# Designing a minibinder for a Pseudomonas aeruginosa AraC/XylS-type protein

The target was an HTH araC/xylS-type domain-containing protein from Pseudomonas aeruginosa.

Target sequence: MLVELAAYLGGADLRRARTPRAQRDLAHEARRLLEANLGEPPASLELARQLGVGETTLRRIFKNEFGRSMLQYVRDRRLEIGRQMVREGRWQIAQIAYRLGYSSPENFTHAYRARFGHPPGRE

Starting binder: PPPPTPEEAEAERLVRRIYALFDEIRAYYAAGDSLAAGAALDEANELSLALQELVESGGWSTPASQAALARVEAEFNRLMNEYWRRYLRPDR

Predicted structure:
Amino acid sequence: MLVELAAYLGGADLRRARTPRAQRDLAHEARRLLEANLGEPPASLELARQLGVGETTLRRIFKNEFGRSMLQYVRDRRLEIGRQMVREGRWQIAQIAYRLGYSSPENFTHAYRARFGHPPGRE
Amino acid sequence: PPPPTPEEAEAERLVRRIYALFDEIRAYYAAGDSLAAGAALDEANELSLALQELVESGGWSTPASQAALARVEAEFNRLMNEYWRRYLRPDR
Repeated sequence: MLVELAAYLGGADLRRARTPRAQRDLAHEARRLLEANLGEPPASLELARQLGVGETTLRRIFKNEFGRSMLQYVRDRRLEIGRQMVREGRWQIAQIAYRLGYSSPENFTHAYRARFGHPPGRE
Repeated sequence: PPPPTPEEAEAERLVRRIYALFDEIRAYYAAGDSLAAGAALDEANELSLALQELVESGGWSTPASQAALARVEAEFNRLMNEYWRRYLRPDR
């Protein structure tokens, strides 16, 4: 109980993340799980629970290893894959948006323009 | 009363900024502005990790500071999980 509470708060989750190597391994496992599920990624709490660490600890380890948050990672990866799909020209914009987990084509187009400077129709 | 130590002043500044970001995030959710909400969450993540460092390094390590950190983390996690629900795992 006290160990679990401390792990949840990130202050005493020492078994899973004591060494730099253990931290790197956890970060890469988290990245793998996010990458495999970009259309419906596990929520931060689910991912932390699966990996046996507190949410704050996971956030710190992931940011330290990859220089970006898990949220930033998912958003960036979705848009990178989306741009590739747009350039291939085999999919309608709506199909791309929904495949990548966007709630609407408009949300995808807005995020795409913000990231790449032009709408997906101008690729 | 004695002035705050530099660490206490930094922690107070971080907490104020973090709660301001929480208010912004809630407003962005109400406005449907996923990009602004995401950016505010990114900044809140940075600041909450900095706050945790102050607590863990001993510069702001008391029962009161532990409670304040826990409240910040609970609220951050609630807002982060709402972002995931709205924009990363939408209910279809």

All structures and binding changes here were computed, not measured, with each outcome reflecting how a structure prediction model scored the interface.

## The binder's two contact helices and its tail

We began with E73K+F76Y+Y83E+R89Y, and predicted affinity fell sharply. The model could not place this variant reliably. In the starting binder, E73 hydrogen-bonded to target T56, F76 lay against target R59, Y83 covered target L71, and R89 formed a salt bridge with target E46. Changing charge at three of those sites plausibly disrupted the fit.

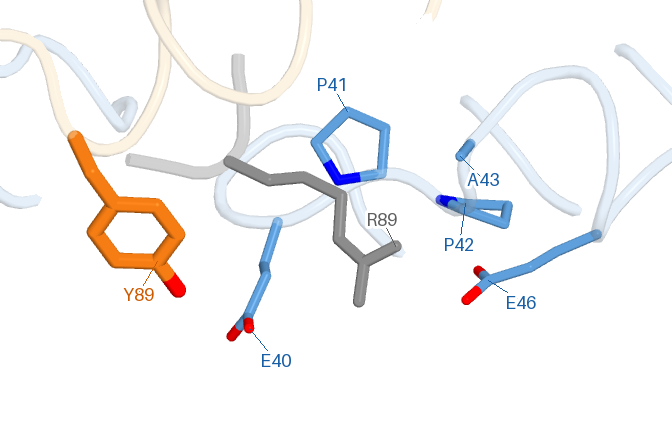
R89Y laid onto the earlier pose near target E40, P41 and E46, with the old side chain gray, the new one orange and target residues blue. Dashes in these pictures mark polar contacts in a single prediction; only those that persist from model to model count as bonds in the text.

The next step, N45Q+E56W+W84R, was also far inferior by the score, with no dependable pose. Binder N45 had hydrogen-bonded to target R59, while E56 only grazed the target. Binder W84 had rested on target L34, P41, P42 and A43, a nonpolar surface that probably suits arginine poorly.

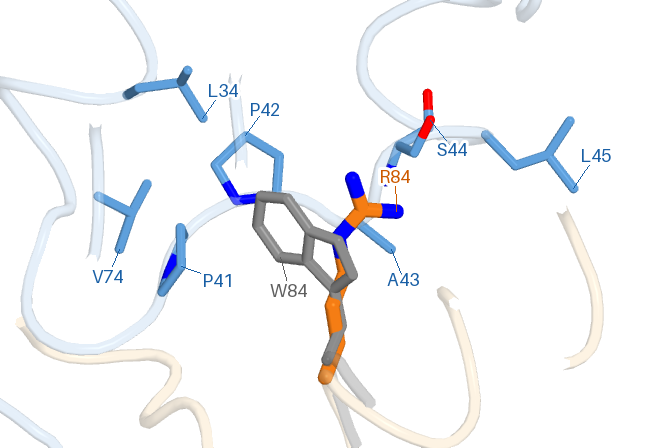
W84R laid onto the earlier pose, beside target L34, P41, P42 and A43.

With N45Q+E73D, predicted affinity rose. Binder Q45 leaned on target R59 in place of the old hydrogen bond. The shorter D73 still touched target T56 and gained a salt bridge to R59, which may have outweighed hydrogen bonds lost here and at binder S48 and Y87. This became the working design.

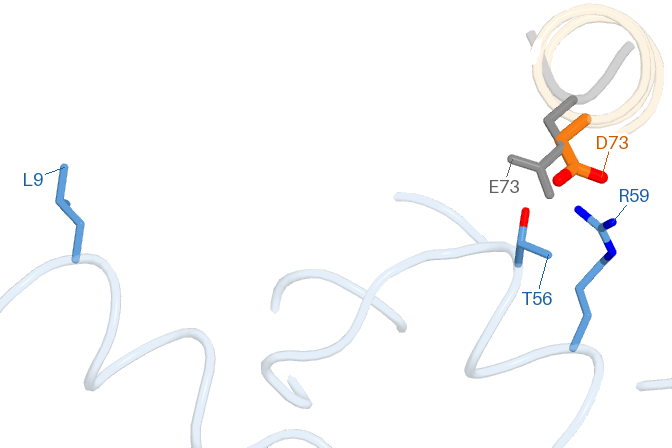
E73D with target L9, T56 and R59.

L35F+D73N+Y83F+R89Y was predicted to weaken binding greatly and gave no reliable placement. Binder L35 had contacted target H110, and Y83 target L71. The other replacements removed the charges that paired binder D73 with target R59 and binder R89 with target E46, a possible cause of the drop.

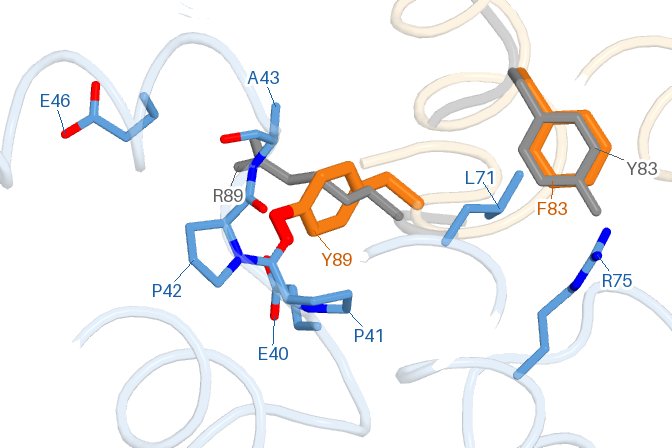
R89Y and Y83F with target E40, P41, E46 and L71.

## Around target R59 and the proline loop

Predicted affinity decreased steeply for Q45E+L49K+D73H, whose position on the target was uncertain. Binder L49 had lain against target R60 and K63, so a lysine there could meet repulsion. Histidine at 73 also gave up the acid paired with target R59, and an acid at 45 apparently did not compensate.

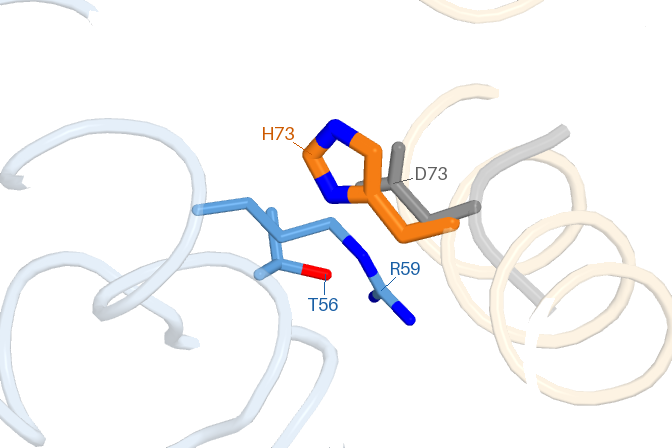
D73H beside target T56 and R59.

Q45F+D73E+W84F was predicted to be strongly deleterious, again without a trustworthy pose. It put a ring where binder Q45 met target R59, lengthened the acid at 73, and shrank the ring covering target P41, P42 and A43. Their separate effects could not be untangled.

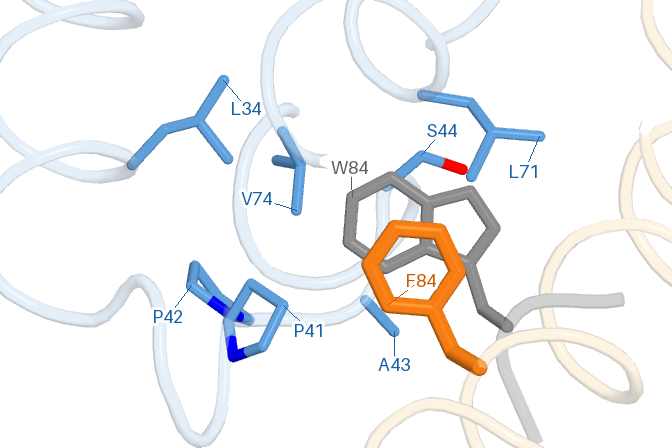
W84F near target P41, P42, A43 and L71.

For Q45L+N77K+N81D, predicted affinity dropped a long way and the model settled on no clear arrangement. Binder N77 had hydrogen-bonded to target R59, and N81 to target E55. The replacements may have set like charges together at both sites, while leucine at 45 offered R59 no polar partner.

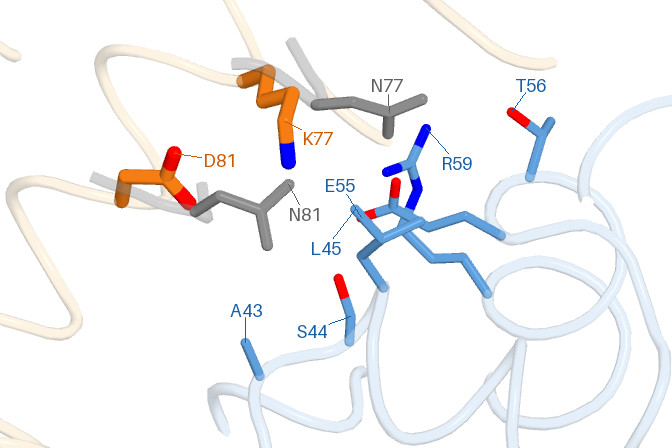
N77K and N81D with target S44, E55, T56 and R59.

Q45L+Y83F+R89D likewise scored as far inferior and could not be confidently placed. Binder positions 45 and 83 lost polar groups beside target R59 and L71, respectively. The likelier liability was aspartate at 89, where arginine had sat among the target's acidic E40 and E46.

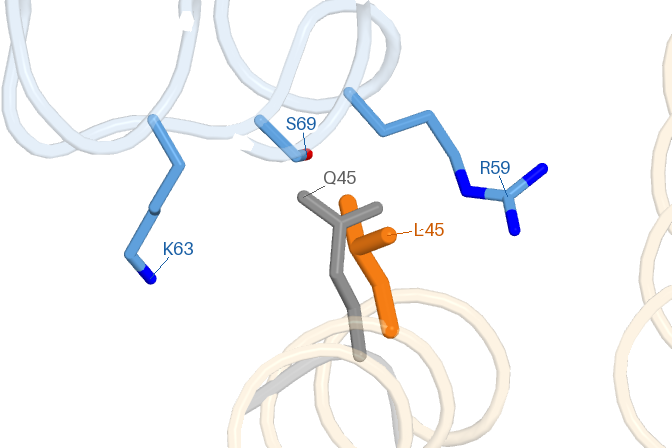
Q45L with target R59, K63 and S69.

L49F+M80H+D91N was predicted to strengthen binding. Binder F49 kept leucine's contacts with target R60 and K63 and reached R59 too. Binder H80 also lay against R59, whereas methionine had touched target L71, and position 91 made no lasting contact either way. Rings stack well on arginine, which may explain the gain despite the loss of binder D73's salt bridge. All three replacements joined the working design.

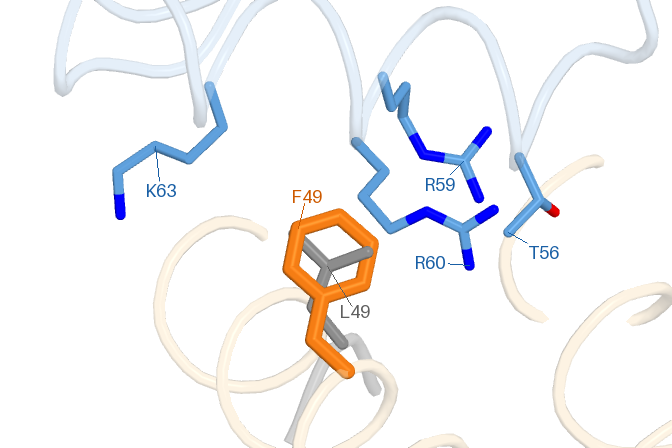
L49F with target T56, R59, R60 and K63.

## From the proline loop to target L71 and R78

N81D+W84L+Y87D brought a large fall in predicted affinity, and the binder shifted. Its W84 had spanned target L34, P41 through S44, M70 and L71, and hydrogen-bonded to the P42 backbone. Leucine reached only P41, L71 and V74. Binder D81 traded hydrogen bonds to target L45 and E55 for one to the S44 backbone, while position 87 remained marginal. The lost tryptophan coverage probably contributed.

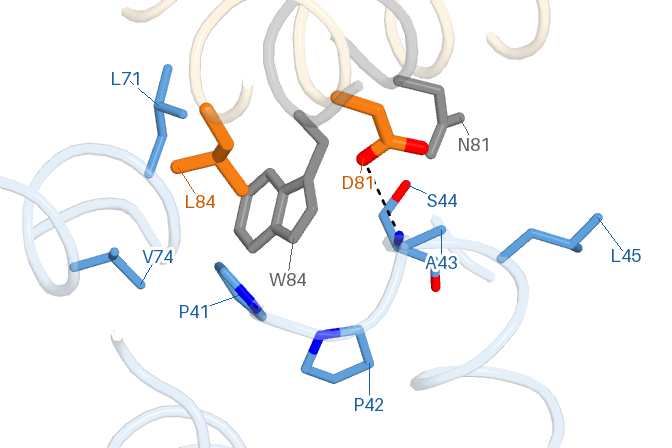
W84L and N81D with target P41, P42, A43, S44 and L71.

A39I+D73Q+N81A was predicted to weaken binding substantially. Binder positions 39 and 73 only brushed the target before and after. The clearest loss was at binder 81, where alanine could not keep asparagine's hydrogen bonds to target E55 and the L45 backbone. Removing an acid near target R59 may also have mattered.

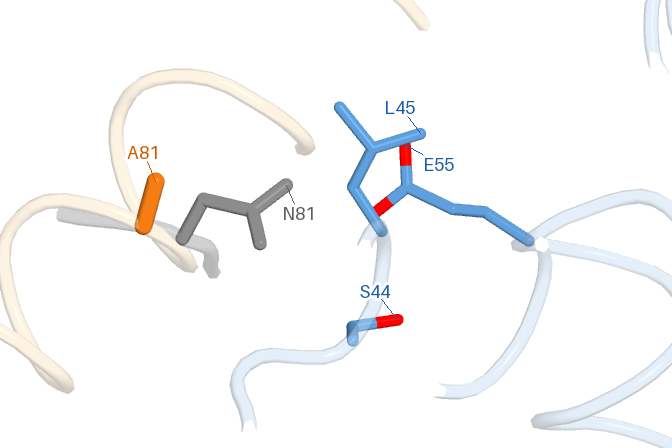
N81A beside target S44, L45 and E55.

Predicted affinity fell heavily with Q45W+E46W+H80D. Binder Q45 had by then been hydrogen-bonding to target R59, but tryptophan turned toward target K63, R68 and S69. Binder E46 lost its salt bridge to K63, and D80 lost histidine's contact with R59. Added bulk seemed a poor exchange for these partners of the basic patch.

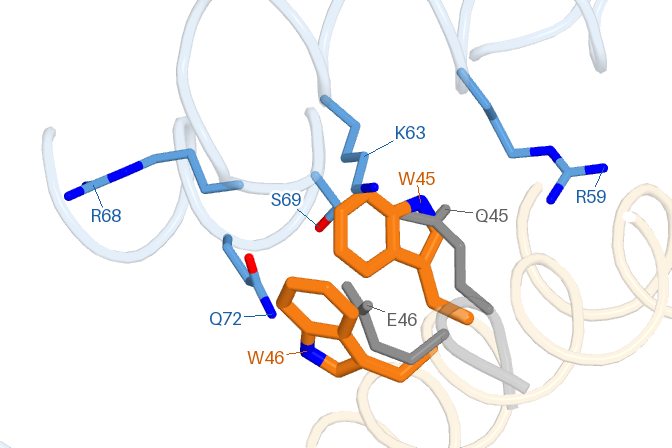
Q45W and E46W with target R59, K63, R68, S69 and Q72.

By the score, Q45N+W84Y+L88F was far inferior. Binder N45 kept the hydrogen bond to target R59 without the packing, and F88 extended leucine's contact from target V74 to P41, L71 and R78. However, Y84 covered only target P41, P42 and A43, and binder H80 and R89 lost contacts. The smaller footprint at 84 was a plausible culprit.

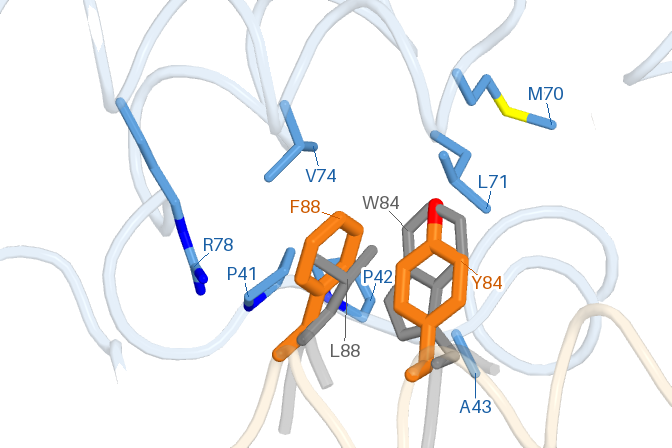
W84Y and L88F with target P41, P42, A43, L71, V74 and R78.

L41E+Y83V+P90Y was predicted to be highly deleterious, leaving no credible pose. Binder L41 and Y83 had both pressed on target L71, whereas P90 hardly reached the target. A charge and a shorter side chain probably served that exposed leucine badly.

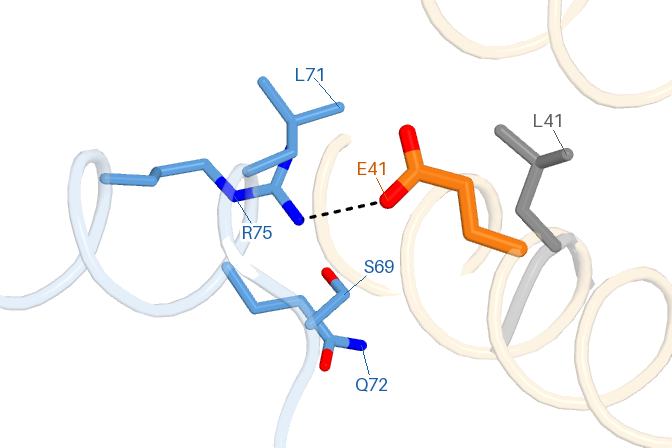
L41E near target S69, L71, Q72 and R75.

With N77Y+H80Y+R89H, predicted affinity decreased markedly and the placement was again unresolved. Tyrosines may have crowded target R59, which binder N77 and H80 had contacted. Binder R89 had run along target E40 through A43 and formed salt bridges to target E40 and E46, a role that shorter, mostly neutral histidine would struggle to fill.

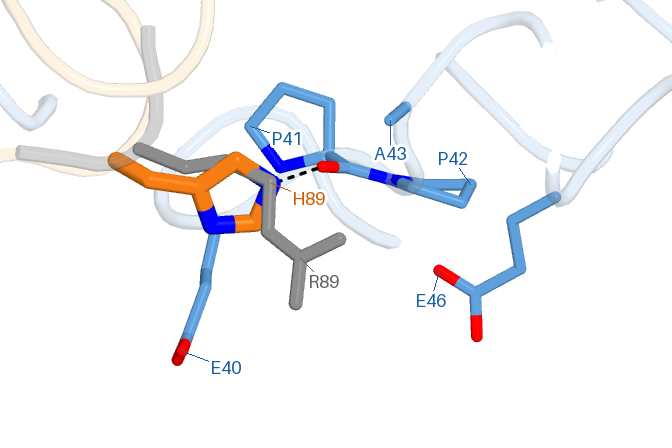
R89H with target E40, P41, P42, A43 and E46.

E56Q+L88A+R92K was predicted to weaken binding severely. Binder positions 56 and 92 had no persistent contacts in either form. Binder A88 kept the backbone hydrogen bond to target R78 but lost leucine's contact with V74, which binder W84 picked up, and binder H80 left target R59. These modest changes did not fully explain so large a fall.

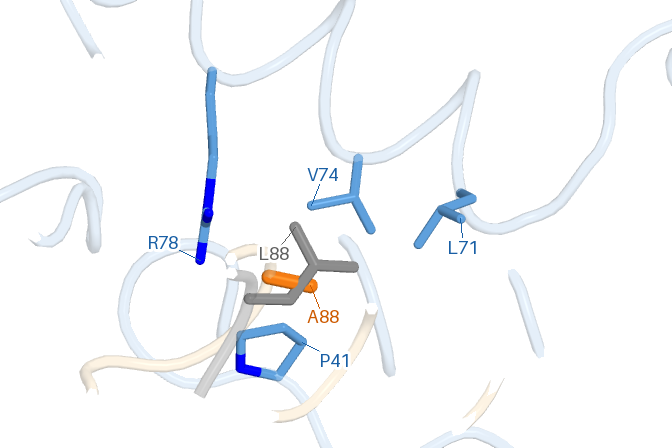
L88A with target P41, L71, V74 and R78.

## The target's N-terminal helix

Q66V+A70I+A74Q was predicted to be beneficial. None of these binder positions had held a steady contact. Now V66 met target M1 and L5, I70 met target E4 and Y8, and Q74 lay against Y8. Binder L69 also reached L5, and D73 hydrogen-bonded to Y8. The added, largely nonpolar surface probably accounted for the gain, and the set entered the working design.

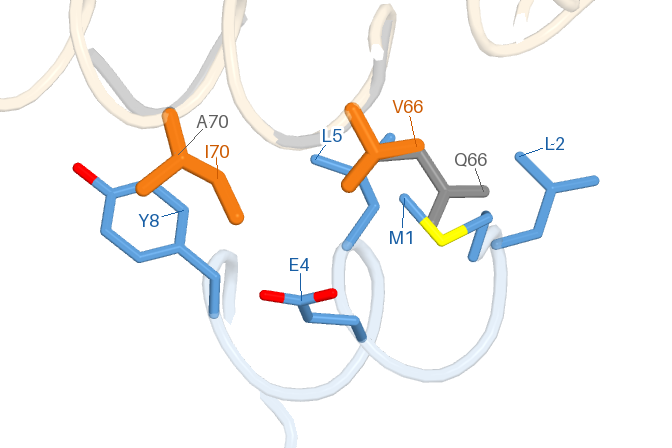
Q66V and A70I with target M1, L2, E4, L5 and Y8.

Predicted affinity increased with S48T+E56K+L69Y+N77Q, which was carried forward. Binder Y69 added target Y8 to leucine's contact with L5. The longer Q77 gave up a hydrogen bond to target R59 but bridged Y8 and T56. Binder K56 touched target M1, although it replaced a salt bridge to R60 with a nearby like charge. Binder 48 stayed out of contact, and N81 lost its bond to the target L45 backbone. Closer engagement of Y8 may have outweighed these costs.

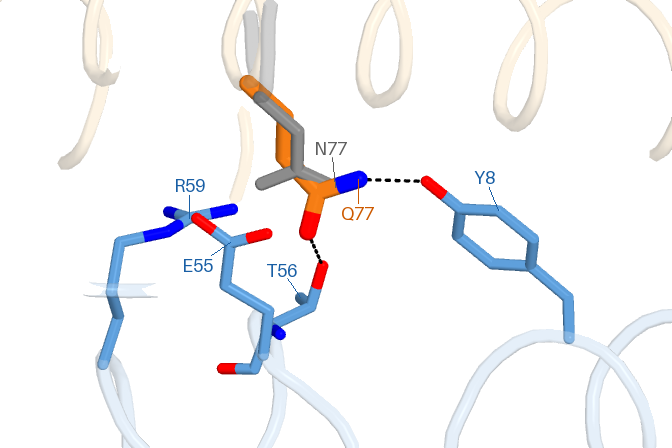
N77Q with target Y8, E55, T56 and R59.

## The whole interface

That last design was the best overall, far superior to the start by the score and with a confidently predicted interface. It combined N45Q+E73D, L49F+M80H+D91N, Q66V+A70I+A74Q and S48T+E56K+L69Y+N77Q.

Final binder: PPPPTPEEAEAERLVRRIYALFDEIRAYYAAGDSLAAGAALDEAQELTFALQELVKSGGWSTPASVAAYIRVDQEFQRLHNEYWRRYLRPNR

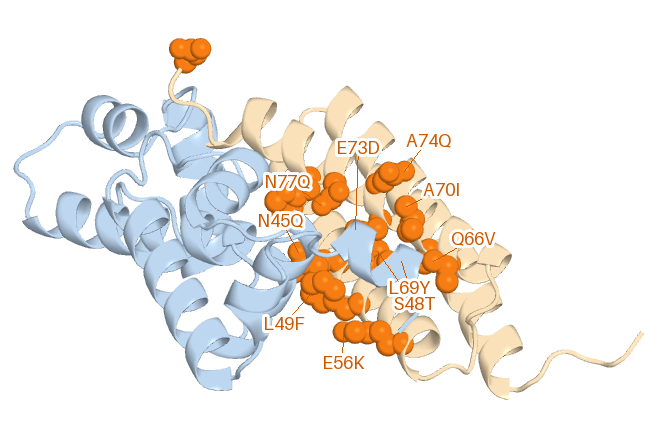
The final complex, with the target pale blue, the binder pale orange and side chains that differ from the start as orange spheres.

Because replacements always came in groups, the preferences of single positions remain inferences. Around target R59, the predictions favor binder rings at 49, 76 and 80, glutamine at 45, and aspartate at 73, which ended with its salt bridge restored. Acids at binder 42 and 46 paired with target R75 and K63. At the target's N-terminal helix, the predictions favor nonpolar or aromatic residues at binder 66, 69 and 70 against L5 and Y8, with D73 and Q77 hydrogen-bonding to Y8 and T56.

Toward the proline loop, they favor keeping binder W84, with L41 and Y83 on target L71 and L88 on target V74. They also favor retaining binder N81 and R89, although neither held a steady contact in the final model. Every set that replaced W84 or R89 was predicted to bind far more weakly. The predictions further argue against charges facing the target's nonpolar patches, large rings at binder 45, and removing the acid at binder 73.